# Side-chain replacements in a minibinder against a YtkA-like protein

The target is a YtkA-like domain-containing protein from Campylobacterales.

Target sequence: MKTLAKLLFVALLGAGTLHAAAFEKVANSNATHVTLTAEKPLTTGSNTIMLVIGDEKLSDAQVSIKVFMPAMPGMAHMEEMSEAKNLGGGKYETEVNFSMPGTWQMQILITPKEGKAIRVKTSFNI

Starting binder sequence: DYYYYRYYKYEYFDENGKEYTVYLRVDDKTRKVLKLLFSPDIDPDFIEEIKRDILSRLKYAGYDVSNVEIEYIDD

Co-folded model of the target and the binder:
Amino acid sequence: MKTLAKLLFVALLGAGTLHAAAFEKVANSNATHVTLTAEKPLTTGSNTIMLVIGDEKLSDAQVSIKVFMPAMPGMAHMEEMSEAKNLGGGKYETEVNFSMPGTWQMQILITPKEGKAIRVKTSFNI
Amino acid sequence: DYYYYRYYKYEYFDENGKEYTVYLRVDDKTRKVLKLLFSPDIDPDFIEEIKRDILSRLKYAGYDVSNVEIEYIDD
């Protein structure tokens, strides 16, 4: 009696654990490759974005992100900046706020402990 | 002579970091969008997305977008 009930309860709990990345974009600058992912589709407001940088020389770097929409007639320049948390192994996590929908520019500044800073640029639509 | 034209330059980047330039010309006196000029070799789907974004934002800001010249720079 109780064993069958426990088995059914465990089966019901296991059904809800499947996840997939809803957003993925690759941005490259020469030999530097950055993969951007998020668990949810990017929207206006705050978004958690994971960055994976495949170069071992960049596995322990300072990573900052700037997103912006340049000024247009009747609309001011909009810009948001954030620092990424170093998770180790070339993985970084940040929160990025998008104040409105449209095409945003992103600049990823990667500053390694040794060597020159690397800037990776990409554009995407929200 | 007429000096109410304003010019804007926008940079967009594909997944390989290749830069694409879009130039915008507006007439501030009449509040009309005159021209969008695209650099060569932009992915057509990317161009449509950029065009839609720019023109919708300008229309929201009160600009007339009914007669915009769309031009592409040749190589």

All structures here are modelled, and every effect on binding is a prediction, not a measurement.

1. The Arg6→Tyr/Tyr10→Trp/Arg57→Val mutant's predicted hold on the target is far looser than that of the starting binder, which remains the working design. Its placement is uncertain. Originally, Tyr10 and Arg57 both rest against the target's Met69–Met75 stretch, much of which a short valine probably cannot reach.

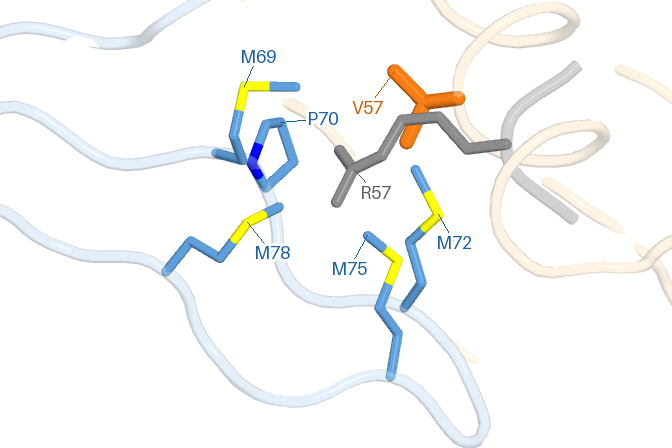
Arg57→Val, with the old side chain gray, the new one orange, and target Met69, Met72 and Met75 among the blue residues. The close-ups each come from a single predicted structure, whose polar contacts are dashed; the text counts only contacts that most of the models share.

2. In the Tyr12→Leu/Ile54→Gln/Arg57→Gln mutant, modelled binding is weaker than in the working design. No reliable binding mode emerges. Possible costs include removing the aromatic ring from target Thr103 and Gln105 and setting polar amides beside target Met72.

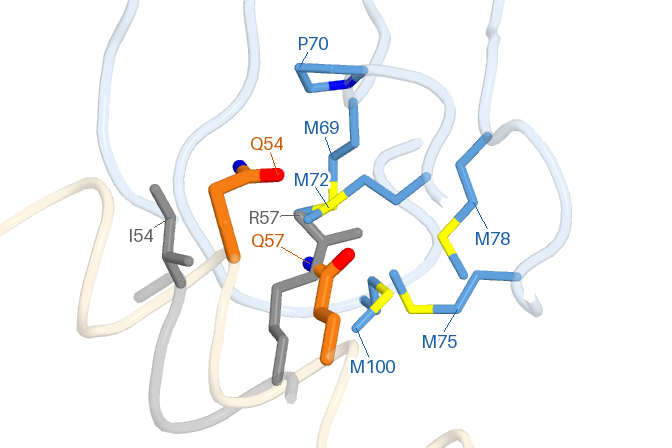
Arg57→Gln and Ile54→Gln, with target Met69, Met72 and Met75.

3. For Glu11→Arg/Glu49→Asn/Leu58→Arg, the computed effect on binding is unfavorable. The new contacts cannot be assigned, but Leu58 normally lies against target Pro73, a nonpolar setting that probably suits arginine poorly.

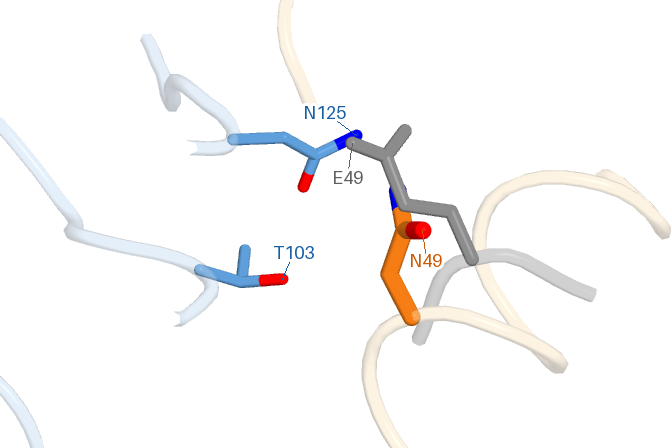
Glu49→Asn, with target Thr103 and Asn125.

4. With Glu19→Asp/Glu49→Asn/Asp53→Thr, binding is expected to rise. Asp19 forms a salt bridge with target Lys121, whereas Glu19 has no stable partner. Thr53 keeps the hydrogen bond to the target's Thr103 backbone and adds packing against target Met69, plausibly through its methyl group. Asn49 gives up target Asn125, while its backbone bonds to Thr103. No single replacement can be credited, and all three enter the working design.

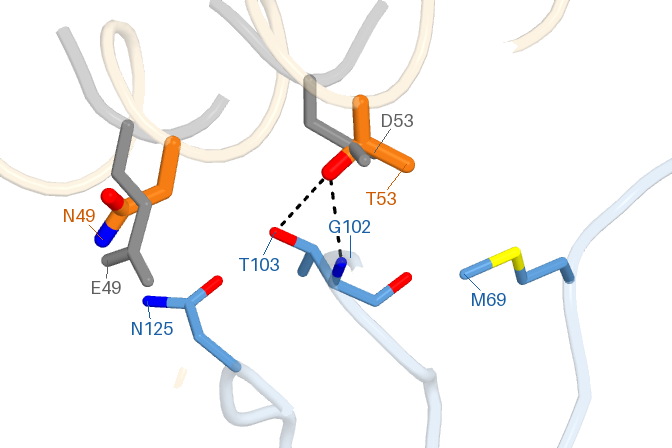
Asp53→Thr and Glu49→Asn, with target Met69, Gly102, Thr103 and Asn125.

5. Asn49→Phe worsens predicted binding sharply. The ring lies on target Asn125, but positions 49 and 53 each lose a hydrogen bond to target Thr103, and Thr53 leaves target Met69. The hydrophobic side chain may unseat this part of the helix.

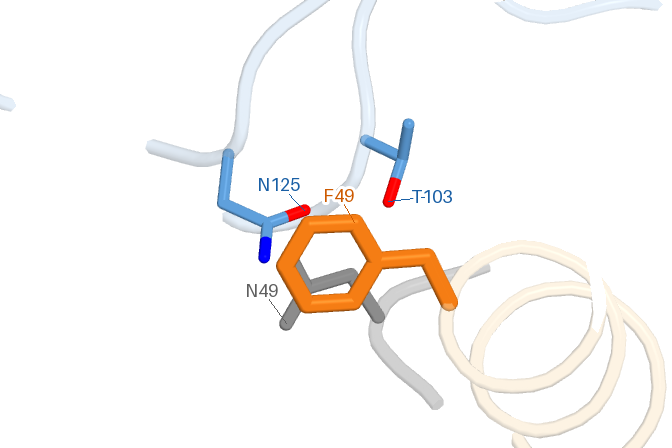
Asn49→Phe, with target Thr103 and Asn125.

6. Phe46→Val is predicted to make a poorer binder than the working design. Phe46 covers target Thr103 and Ser123, whereas valine makes no lasting contact and is presumably too short.

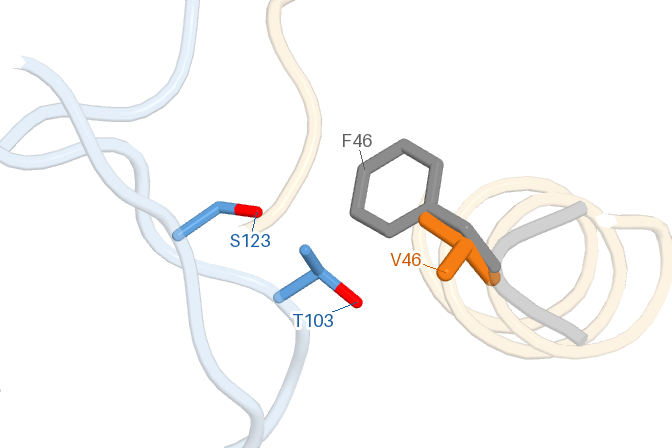
Phe46→Val, with target Thr103 and Ser123.

7. The Asn49→Ile/Arg57→Leu mutant has a much looser modelled grip. Ile49 has no consistent partner. Leu57 still meets target Met69 and Met72, but leaves Met75 and cannot reproduce arginine's hydrogen bonds to the target backbone at Pro70 and Ala76. Either replacement could be responsible.

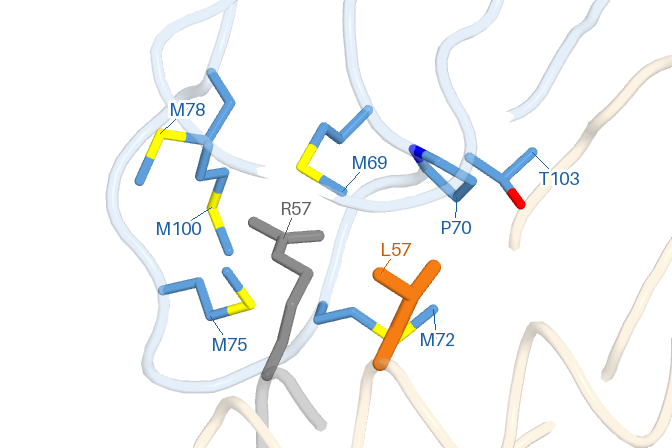
Arg57→Leu, with target Met69, Pro70, Met72 and Met75.

8. In Tyr12→Phe/Asn49→Leu, the predicted association is far weaker. Phe12 preserves the packing against target Pro70 and Gln105, while Leu49 loses the backbone hydrogen bond to target Thr103. This points toward position 49, although the missing tyrosine hydroxyl may also matter.

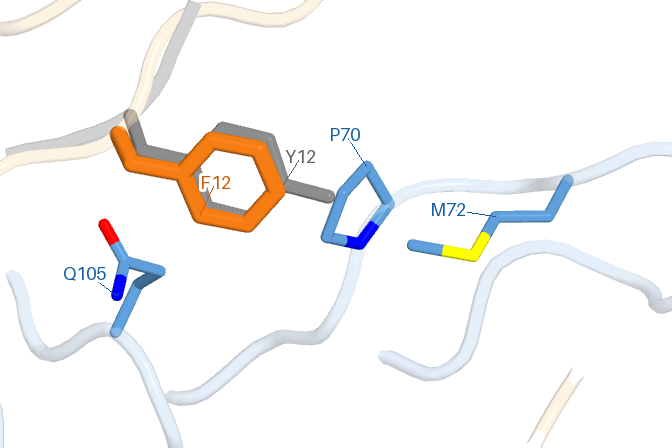
Tyr12→Phe, with target Pro70, Met72 and Gln105.

9. For Phe46→Leu/Ile54→Met, the computed effect is favorable. Leu46 only grazes target Thr103 and Ser123, Met54 maintains the contact with target Met72, and binder Tyr10 gains packing against target Pro70. Flexible methionine may fit the target loop better, but its contribution is not isolated. Both replacements are carried forward.

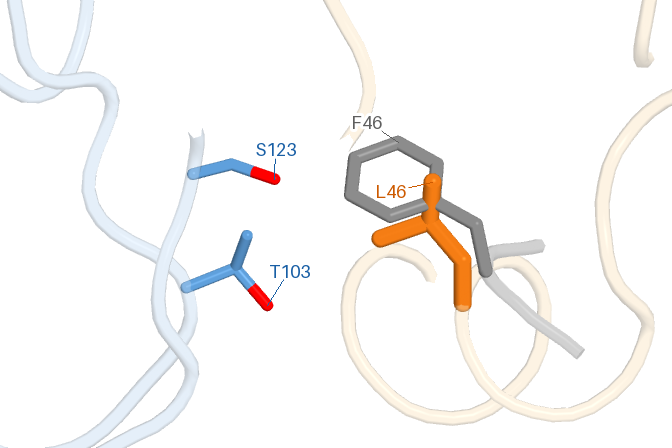
Phe46→Leu, with target Thr103 and Ser123.

10. With Asp14→Asn, binding is expected to fall steeply. Both side chains only brush target Lys121 and Thr122, yet neighboring contacts rearrange: binder Tyr12 leaves target Pro70, and binder Phe13 leaves target Phe68. The negative charge near Lys121 may help position the strand.

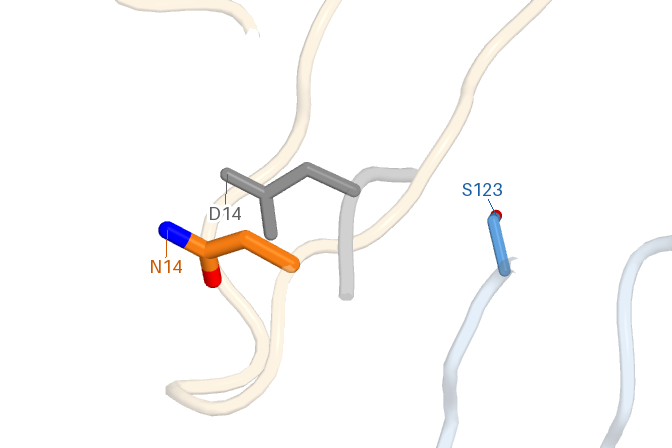
Asp14→Asn, with target Ser123.

11. Phe13→Tyr/Arg57→Met/Tyr60→Lys greatly worsens modelled binding. Tyr13 retains most of the ring's contacts. Met57 meets the same target methionines as arginine but lacks its hydrogen bonds, and Lys60 largely withdraws from target Met75. The two helix replacements are therefore the likelier causes.

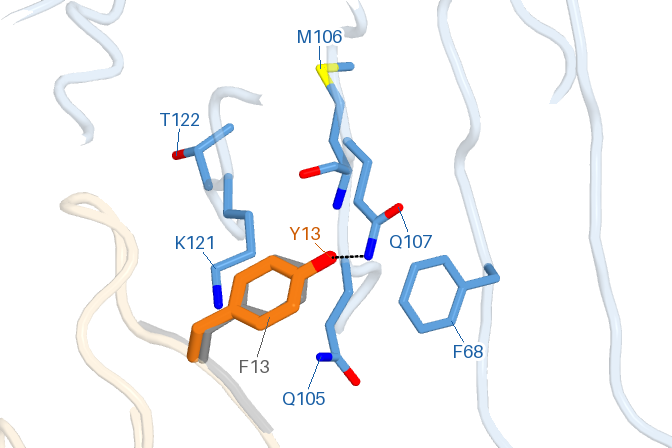
Phe13→Tyr, with target Phe68, Gln105, Met106 and Lys121.

12. Ala61→Gln is predicted to leave a far poorer binder. The mutant cannot be placed reliably. Alanine sits against target Gly74, where there is probably no room for a longer side chain.

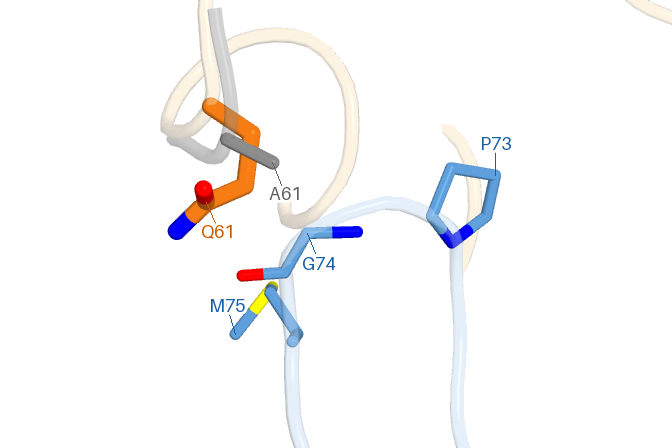
Ala61→Gln, with target Pro73, Gly74 and Met75.

13. The Tyr8→Phe/Glu15→Asn mutant's computed hold is looser than the working design's. Phe8 stays on target Pro73. Asn15 trades a salt bridge with target Lys25 for a hydrogen bond, and the strand rearranges as it does with Asp14→Asn, suggesting that acidic residues help seat this segment.

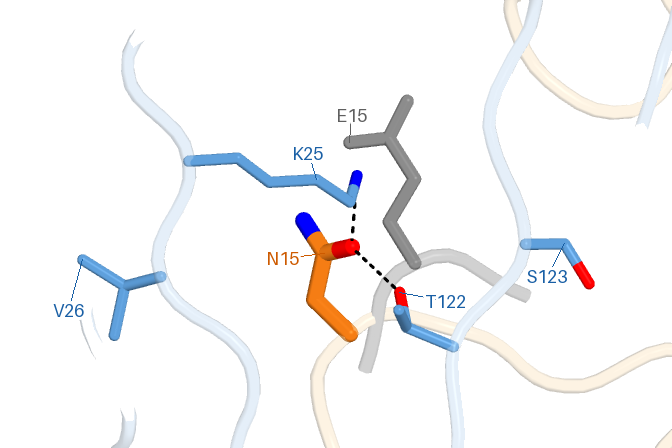
Glu15→Asn, with target Lys25, Thr122 and Ser123.

14. In the Asp45→Glu mutant, predicted binding is stronger. Neither residue engages the target consistently, and although binder Ala61 gains a contact with target Met75, the contacts offer no clear explanation. Glu45 joins the working design.

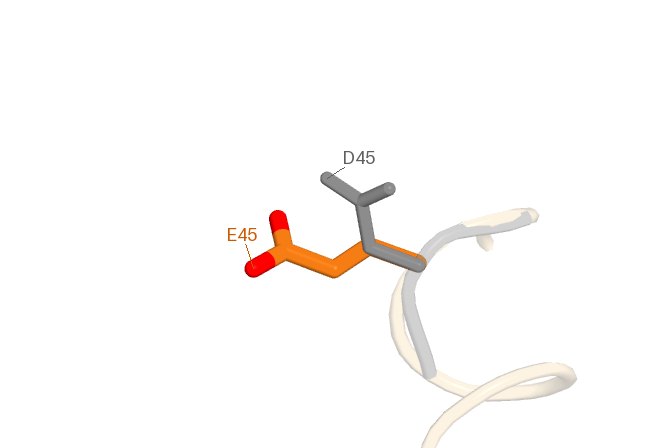
Asp45→Glu, with no target residue near enough to show.

15. For Arg6→Glu/Glu48→Asp/Leu58→Ala, the modelled effect is strongly unfavorable. Positions 6 and 48 lack stable target contacts before and after. Leu58 nestles against target Met72 and Pro73, whereas alanine scarcely reaches Met72 and probably leaves a gap.

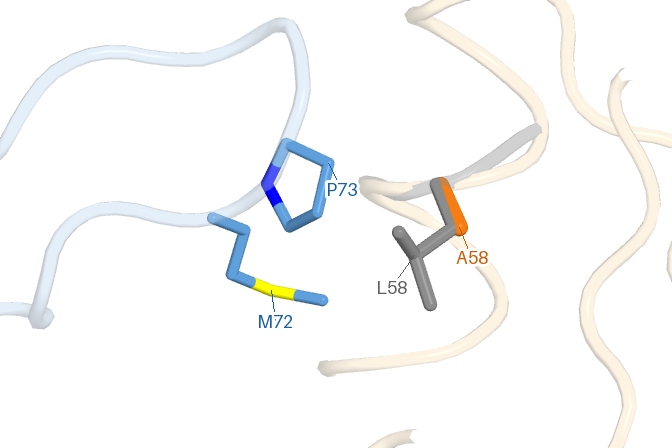
Leu58→Ala in the triple mutant, with target Met72 and Pro73.

16. With Leu58→Ala alone, binding is expected to drop sharply. The same packing against target Met72 and Pro73 is lost, so this truncation could account for the preceding result by itself.

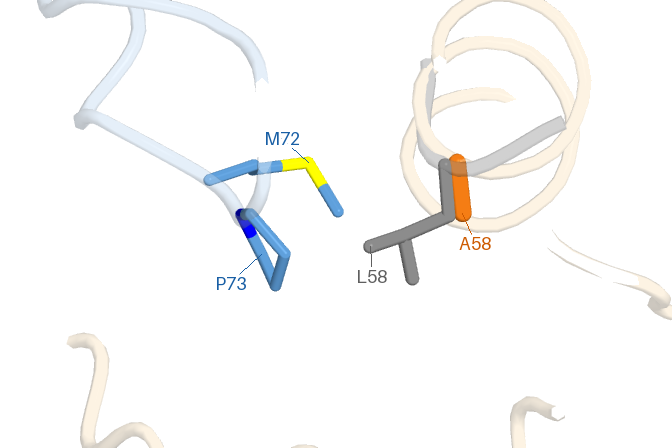
Leu58→Ala, with target Met72 and Pro73.

17. Tyr3→Glu/Arg25→Lys worsens computed binding. Neither binder position has a persistent target partner in either form. Binder Ala61 loses target Met75, but the cause of the decline is unclear.

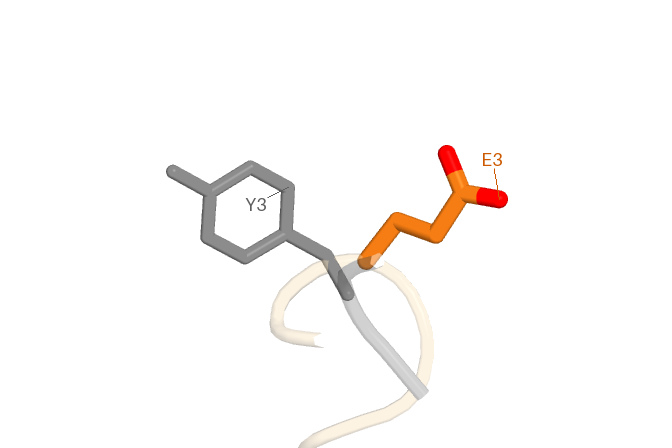
Tyr3→Glu, with no target residue near enough to show.

18. Asn49→Leu/Met54→Gln/Leu58→Val is predicted to give a much poorer binder. Leu49 and Val58 keep their predecessors' partners, but Gln54 leaves target Met72 to hydrogen-bond with target Thr103. The binder shifts, losing Tyr10's hydrogen bond to target Ala71 and Tyr12's packing against target Pro70 and Gln105. These losses probably outweigh the new contacts.

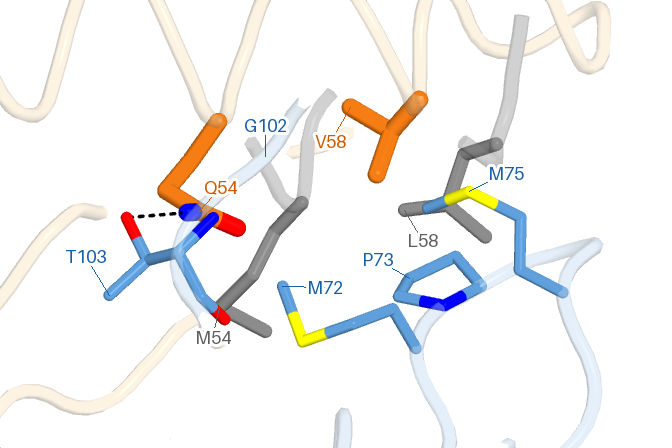
Leu58→Val and Met54→Gln, with target Met72, Pro73 and Thr103.

The best design overall is mutant 14, which carries Glu19→Asp/Asp45→Glu/Phe46→Leu/Glu49→Asn/Asp53→Thr/Ile54→Met. It is predicted to bind far better than the starting binder, and its interface is modelled with confidence.

Final sequence: DYYYYRYYKYEYFDENGKDYTVYLRVDDKTRKVLKLLFSPDIDPELIENIKRTMLSRLKYAGYDVSNVEIEYIDD

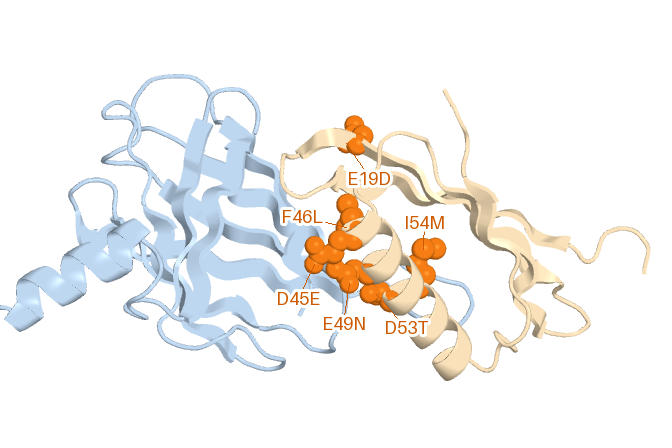
The final complex, with the target pale blue, the binder pale orange and the replaced side chains as orange spheres.

The predictions favor a binder that encloses the target's methionine-rich Met69–Ala76 segment. Binder Tyr8, Tyr10, Tyr12, Tyr60 and Tyr63 supply aromatic surfaces, alongside nonpolar Met54, a full-length leucine at 58 and a small residue at 61. Arg57 combines packing with hydrogen bonds to the target backbone, and every mutant lacking it fares worse, though none changes it alone.

Along the target's strands, the models favor binder Phe13 against target Phe68 and its neighbors, and acidic residues at binder positions 14, 15 and 19 near target Lys25 and Lys121. On the helix they favor Thr53 beside target Thr103, polar Asn49 and, for unclear reasons, Glu45. They disfavor hydrophobic residues at 49, valine at 46, truncation at 58, added bulk at 61 and removal of the negative charge at 14 or, less certainly, 15.